# Substitutions in an antibody Fv against ribosomal protein bL9

The starting design was an antibody Fv modelled across strands and loops of bL9, a protein of the large subunit of the bacterial ribosome.

Target sequence: MKVILRQNIDKLGKIGQIVDVKDGYALNYLIPKGFAYVAVKGNVKALEEEKKVVEKRNQQELKAAETLASELEKISVTIPVQVGEEDKIFGSVTTQMIADALKEKGHDIDKRKIEMEEQIKTLGIYNVNIKLHPSVNAKIKVWVVRE

Starting design: VH: EVQLQESGPSLVKPSQTLSLTCSVTGDSITSRSWSWIRKFPGNKLEYMGYIGFSGSTFYHPSLKSRISITRDTSKNQYYLQLNSVTTEDTATYYCASSRYTVWGAGTTVTVSS VL: DIVLTQSPATLSVTPGDSVSLSCRASQSLGNVLHWYQQKSHESPRLLIKYASQRVSGIPSRFSGSGSGTDFTLSINSVETEDFGMYFCQQSVGLLTTFGGGTKLEIK

Predicted starting complex, target first:
Amino acid sequence: MKVILRQNIDKLGKIGQIVDVKDGYALNYLIPKGFAYVAVKGNVKALEEEKKVVEKRNQQELKAAETLASELEKISVTIPVQVGEEDKIFGSVTTQMIADALKEKGHDIDKRKIEMEEQIKTLGIYNVNIKLHPSVNAKIKVWVVRE
Amino acid sequence: EVQLQESGPSLVKPSQTLSLTCSVTGDSITSRSWSWIRKFPGNKLEYMGYIGFSGSTFYHPSLKSRISITRDTSKNQYYLQLNSVTTEDTATYYCASSRYTVWGAGTTVTVSS
Amino acid sequence: DIVLTQSPATLSVTPGDSVSLSCRASQSLGNVLHWYQQKSHESPRLLIKYASQRVSGIPSRFSGSGSGTDFTLSINSVETEDFGMYFCQQSVGLLTTFGGGTKLEIK
């Protein structure tokens, strides 16, 4: 019988491909496991609609991330620190401190999404990356100042 | 409550060294940084420098050749020395804590022959 | 050095007036600008930290605003105890600097 693959299957075919298989393999394995549909006109349309829903969701997630990135890039945060010799900071500036400062400005950001290129060891203004989406990063300014 | 009090001479002759003491009560001098700030006639404020809780110092670049800030942790005091003073060093001298939330009362020093 | 320019140099007002004092920086400070009051024969007193944060115990008639290079201290309905000098201060780096001050005096 002919089936439409819902995923890539080694030695059988790729997602969306129509393949001819033994009836038992289709009815007792591929279809019950959700790996294929019976190859009829309605099931081809169902797969196309399923792809459209996933694509629309992905586009909505990307757009939301781009909007948040635009908002975040307009702000900066200030982190007061104690200093030791000259402008060297006492202790360290952590991603948690940056996340807390962002939360005070109304943005709840997971600290694991915050990337610092180098350790912050001195006073200054630093650019810090926030990963909002695989395709979207935001750069914010972090003002590290003396207490 | 933290309190700071300046002490030292009110009159210093030109070319001499100005020496001031800041006495700190209510906190250990090693717990934070401590600064010297002066106010000139005409109400101009100038940050002179600090001594950090580790004992490291920072000085205003224009004063670096003639300023020294030191401390004595056993007395809970820190000090200002300003060498080779001129009449332009006439000012009210303040000690202050880090963040400048606590200031001493100030001591007026006149440099005059 | 970061230069802070305060204006006006002198404000003569009657108690009850509302006033604004300006501080302008030679480069961006973000919000790292503080305001002090100094009355005659007293040491400076911190009023506002980080541009807009009123220090505990400071009357609500004092407020701060601004960011970057332009900052304002506002006093709503000046009281007789408010007369004196007002200074802005930046603390972005190790070398902190002060503005030249604004004298608030009775008319």

Every structure and binding outcome here was computed, and none was measured. Numbering is sequential along each chain, with binder residues marked VH or VL.

VH lay against the target loop around G84 and the target's C-terminal end. VH F53 rested on target Q82 and F90, while VH S56 and VH Y50 hydrogen-bonded to the backbone of target G84 and E86, respectively. VH R99 formed a salt bridge with target E147. Target R146 was a hub, lying against VH Y50 and hydrogen-bonding with VH Y47, VH Y100 and the backbone of VL L94.

VL covered the strands, with VL Y50 on target T78 and P80, VL V32 on target V145 and VL V92 on target W143. VL N31 hydrogen-bonded to target T78, and VL L94 nestled against target E86, D87 and L123. Each variant was made from, and compared with, the best design so far, called the incumbent.

## VH R99H / VL G30M

VH R99H/VL G30M was predicted to impair binding severely, and the starting design remained the incumbent. The variant could not be placed reliably on the target, so its contacts were unknown. A shorter, mostly neutral histidine would probably lose the salt bridge to target E147, while methionine added bulk where glycine had only grazed target W143. Either substitution could have been responsible.

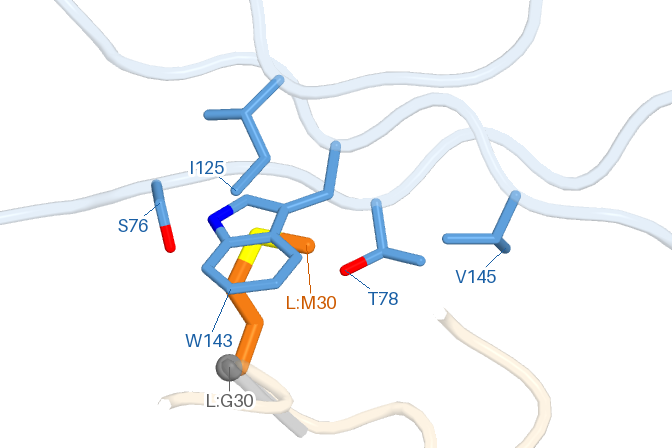
VL G30M superimposed on the incumbent's pose near target T78, W143 and V145, with the old side chain gray, the new one orange and target residues blue. Here and below, any dashes link polar atoms that lie close in one sampled model; the text follows the consensus of the predictions, so the two can differ.

## VH Y50W / VL Y50P

Predicted binding was greatly reduced by VH Y50W/VL Y50P, and the pair was dropped. No dependable binding geometry emerged. Tryptophan may have fitted poorly between target E86 and R146, while proline removed the aromatic ring covering target T78 and P80 and could have distorted CDR-L2. The effects could not be separated.

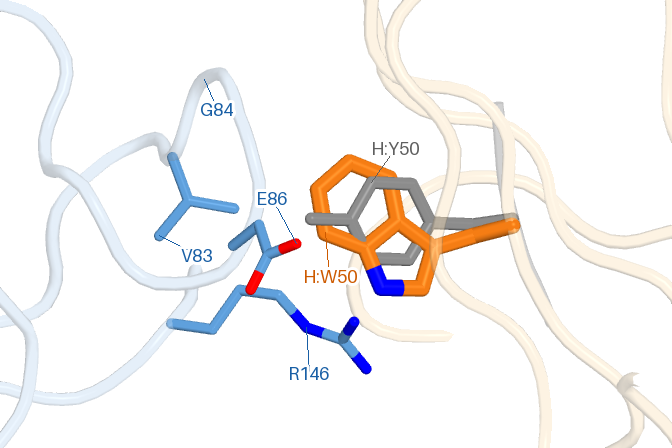
VH Y50W overlaid on the incumbent's pose beside target V83, G84, E86 and R146.

## VL N31E/Q53R

VL N31E/Q53R was predicted to improve binding and became the incumbent. VL E31 kept the hydrogen bond to target T78, leaned against that residue and added a salt bridge to target K105. VL R53 paired with target E104, where glutamine had made no lasting contact. Complementing these adjacent, opposite charges on a target helix plausibly explained the gain, though the credit belonged to the pair.

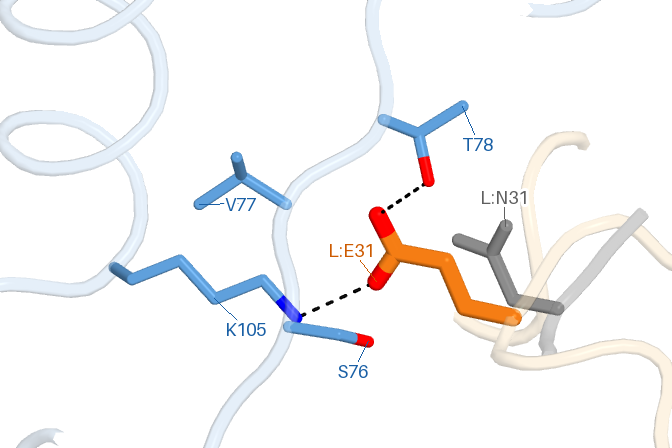
VL N31E with target S76, V77, T78 and K105.

## VL L29T

With VL L29T, predicted binding was essentially unchanged, so leucine stayed. Both residues only brushed target W143, which suggested that the interface depended little on this CDR-L1 side chain.

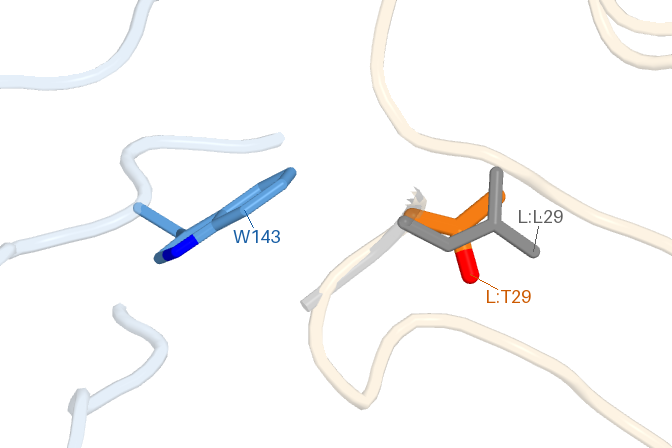
VL L29T beside target W143.

## VL G30R/Y50R

The modelled interface deteriorated sharply with VL G30R/Y50R, and the incumbent stood. The variant's placement was too uncertain to assign contacts. One arginine replaced a glycine at the edge of target W143, and the other replaced the ring lying on target T78 and P80. Long, charged side chains may have suited this largely uncharged patch poorly, but neither substitution was isolated.

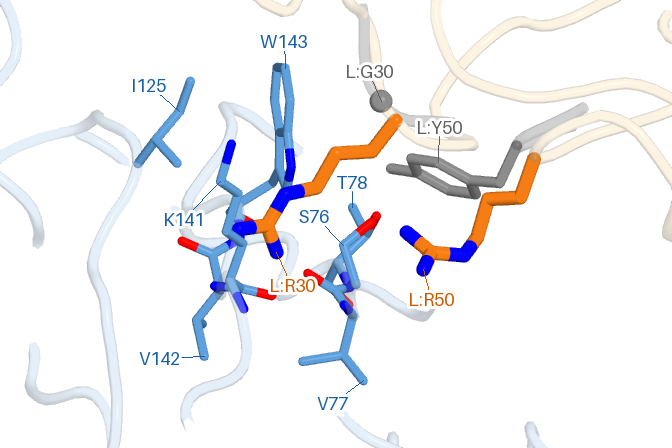
VL G30R/Y50R superimposed on the incumbent's pose near target S76, T78, K141 and W143.

## VH S54D

VH S54D was predicted to boost binding and was carried forward. Serine had made glancing contact with target G84, and aspartate made similarly faint contact with target G84 and E85. These contacts did not explain the gain, particularly as the new carboxylate sat near an acidic target residue.

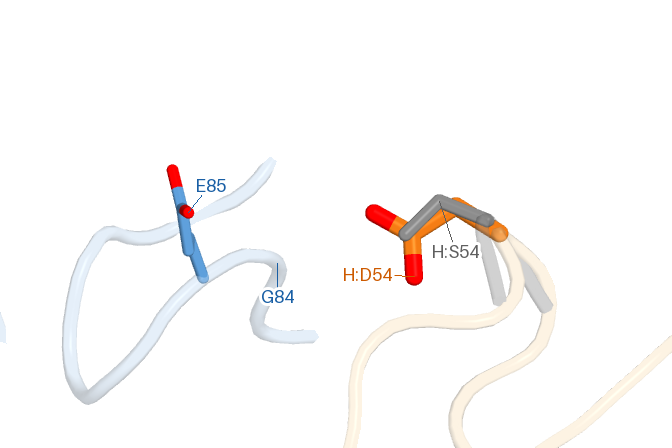
VH S54D next to target G84 and E85.

## VH Y100F

VH Y100F left predicted binding about level and was not adopted. Removing the hydroxyl removed the hydrogen bond to target R146, leaving the ring in marginal contact. That bond appeared dispensable, perhaps because the arginine had other partners.

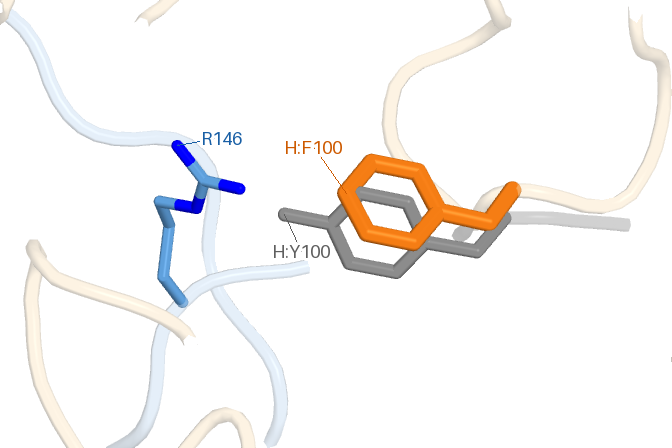
VH Y100F beside target R146.

## VH G52S / VL L29I

The modelled interface improved with VH G52S/VL L29I, which became the incumbent. Glycine had made no stable contact, whereas VH S52 hydrogen-bonded to the backbone of target V83. Nearby, VH S56 shifted its hydrogen bond from the backbone of target G84 to that of E85. VL I29 skimmed target W143 just as leucine had. A small hydroxyl side chain suits exposed loop backbone, making serine the likelier contributor, although it was not tested alone.

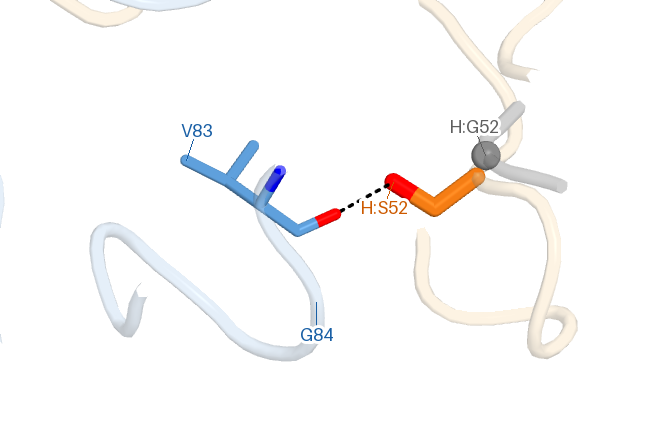
VH G52S with target V83 and G84.

## VH S33A / VL S52T

Predicted binding held steady with VH S33A/VL S52T, and neither substitution was kept. Neither serine had engaged the target consistently. VH A33 came just within reach of target Q82 and VL T52 remained unengaged, in keeping with conservative changes outside the main contacts.

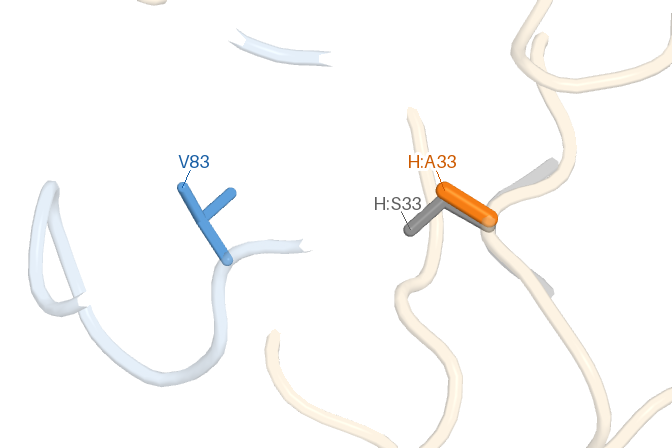
VH S33A near target V83.

## VL I29L/S91F

VL I29L/S91F was predicted to diminish binding substantially and was discarded. VL S91 had lightly touched target V145 and R146. Phenylalanine pressed against target V145, and VL V32 gained contact with target W143, while the restored VL L29 stayed as peripheral as isoleucine. The added contacts did not account for the loss. The large ring may have strained CDR-L3 or its surroundings, but a cost from the reversion could not be excluded.

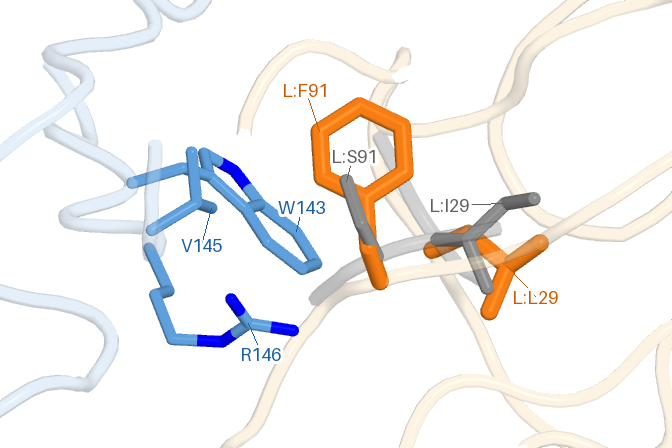
VL I29L/S91F with target W143, V145 and R146.

## VH S52E / VL E31D

Predicted binding fell steeply with VH S52E/VL E31D, so the incumbent was retained. VH E52 lay against target V83 and formed a salt bridge with target R146, but gave up serine's backbone hydrogen bond. VH S33 gained a hydrogen bond to target R146, while VH Y100 lost its own and VH S56 lost its bond to the target E85 backbone. VL D31 preserved the salt bridge to target K105 and hydrogen-bonded to target T78, which VL E31 no longer did in the incumbent.

The rearrangement around CDR-H2 seemed the likelier cause, though the shorter acid in VL may also have mattered. A new salt bridge was no guarantee of better predicted binding.

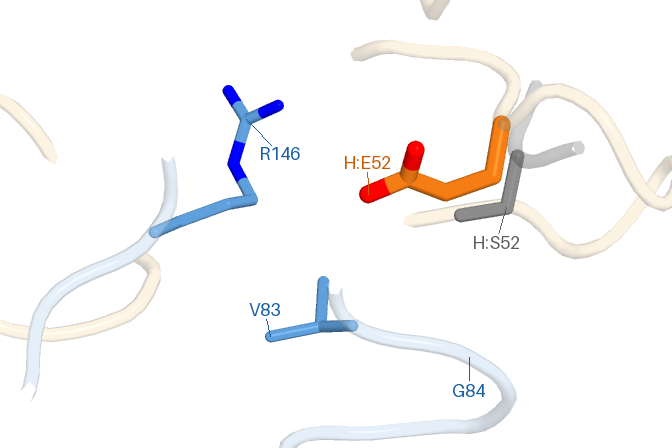
VH S52E with target V83, G84 and R146.

## VL S52T

On its own, VL S52T made no appreciable difference to predicted binding and was set aside. Neither serine nor threonine held a persistent target contact, consistent with the neutral result alongside VH S33A.

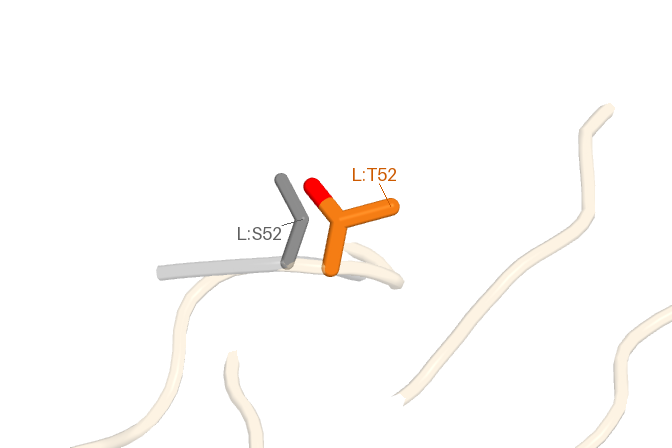
VL S52T, with no target residue close enough to be drawn.

## VL V92L/L95P

VL V92L/L95P left predicted binding much as it was, and the incumbent stayed. VL L92 covered target W143 as valine had, and neither residue at VL position 95 made sustained contact. Elsewhere, VH D54 settled against target G84 and hydrogen-bonded to the target E85 backbone, while VL L94 traded contact with target E86 for R146. VH Y47 and VH Y100 lost their hydrogen bonds to target R146. Gains and losses may have cancelled.

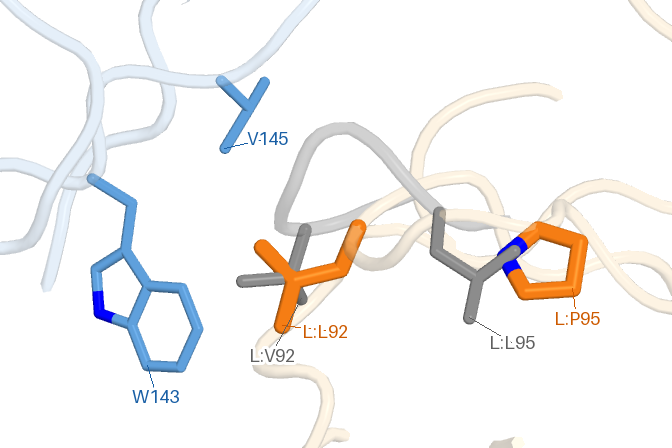
VL V92L/L95P with target W143 and V145.

## VH Y50F/Y100L

Predicted binding was effectively unchanged by VH Y50F/Y100L, which was not carried forward. In the incumbent, VH Y50 lay against target V83 and R146, and phenylalanine did the same, suggesting that the ring sufficed. VH L100 lost tyrosine's hydrogen bond to target R146 and found no steady replacement, again implying that this bond contributed little.

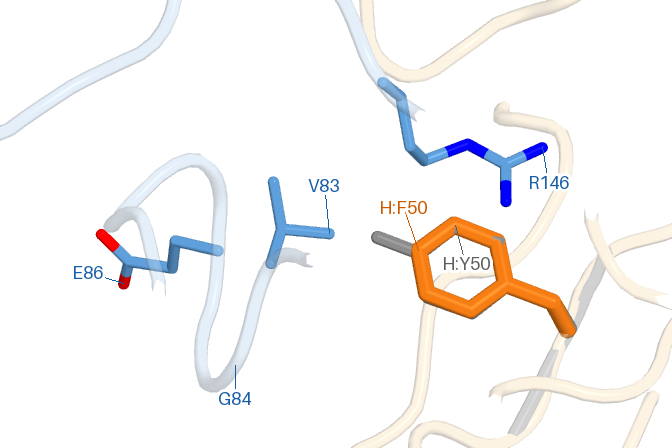
VH Y50F among target V83, G84, E86 and R146.

## VL E31N

The reversion VL E31N was predicted to impair binding greatly, so glutamate was kept. Asparagine removed the charge that had paired with target K105, and the variant had no trustworthy docked arrangement. This single substitution supported an important role for the salt bridge. However, the starting design had docked with asparagine here, so the size of the penalty probably depended on the other substitutions accumulated since.

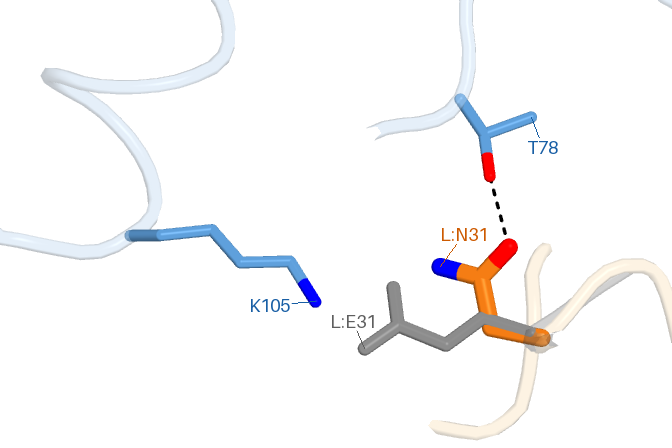
VL E31N near target T78 and K105.

## VL G30L

With VL G30L, the modelled interface deteriorated badly, and glycine was retained. Where glycine had scarcely reached target W143, leucine lay against target S76 and W143, and VL E31 regained its hydrogen bond to target T78. These contacts offered no explanation for the loss. Together with the paired methionine and arginine variants, the result suggested that CDR-L1 needed either glycine's small size or its backbone freedom.

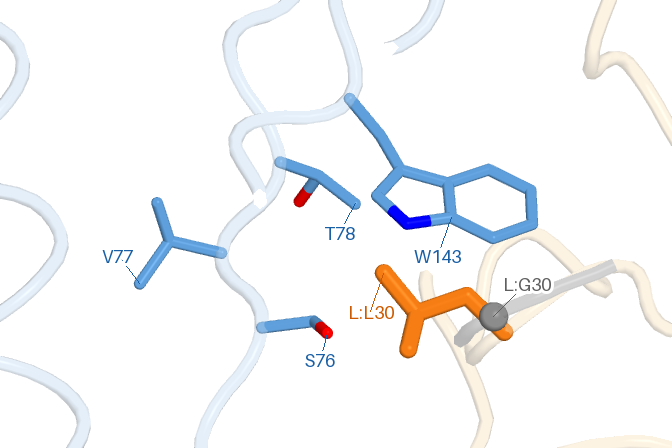
VL G30L with target S76, V77, T78 and W143.

## The final design: VH G52S/S54D and VL L29I/N31E/Q53R

The last incumbent was the best design overall: VH: EVQLQESGPSLVKPSQTLSLTCSVTGDSITSRSWSWIRKFPGNKLEYMGYISFDGSTFYHPSLKSRISITRDTSKNQYYLQLNSVTTEDTATYYCASSRYTVWGAGTTVTVSS VL: DIVLTQSPATLSVTPGDSVSLSCRASQSIGEVLHWYQQKSHESPRLLIKYASRRVSGIPSRFSGSGSGTDFTLSINSVETEDFGMYFCQQSVGLLTTFGGGTKLEIK

Its predicted binding was greatly improved over the start, although the modelled interface was only moderately confident.

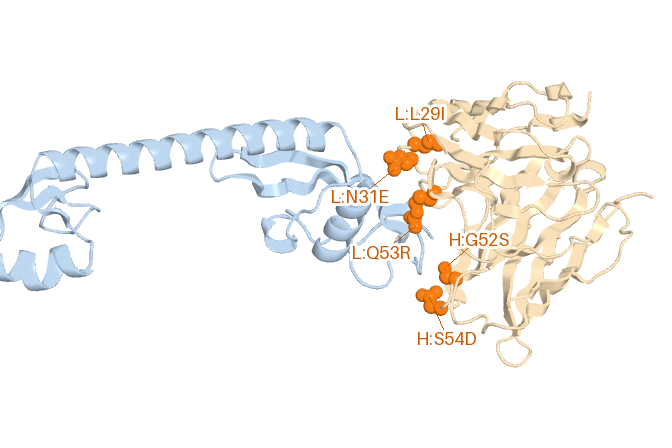
The whole final complex, with the target pale blue, the binder pale orange and side chains that differ from the start as orange spheres.

## What this target wants from a binder

At the target helix, the predictions favored complementary charges. Glutamate at VL 31, facing target K105, had the most direct support, while arginine at VL 53, facing target E104, was tested only as part of a pair. Along the target loop from V83 to E85, they favored small polar side chains that bond to backbone, namely VH S52 and VH S56. Aspartate at VH 54 was also preferred, for reasons the contacts left open.

Aromatic and aliphatic residues carried much of the remaining modelled interface. VH Y50 and VH F53 met the target loop, VL Y50 covered target T78 and P80, VL V32 and VL V92 covered target V145 and W143, and VL L94 lay against target E86, D87 and L123. VH Y47 and VH R99 met target R146 and E147, respectively. None of these binder residues was substituted alone, so their roles were inferred mainly from the model. The predictions tolerated phenylalanine at VH 50, leucine at VL 92 and either at VH 100.

The clearest thing to avoid was bulk at VL 30, along with loss of the charge at VL 31. Paired variants also argued, less specifically, against proline or arginine at VL 50, phenylalanine at VL 91, aspartate at VL 31, tryptophan at VH 50, glutamate at VH 52 and histidine at VH 99. Overall, the predictions favored matched charges at the helix and compact hydrogen-bonding residues at the loop over larger side chains that simply added contact.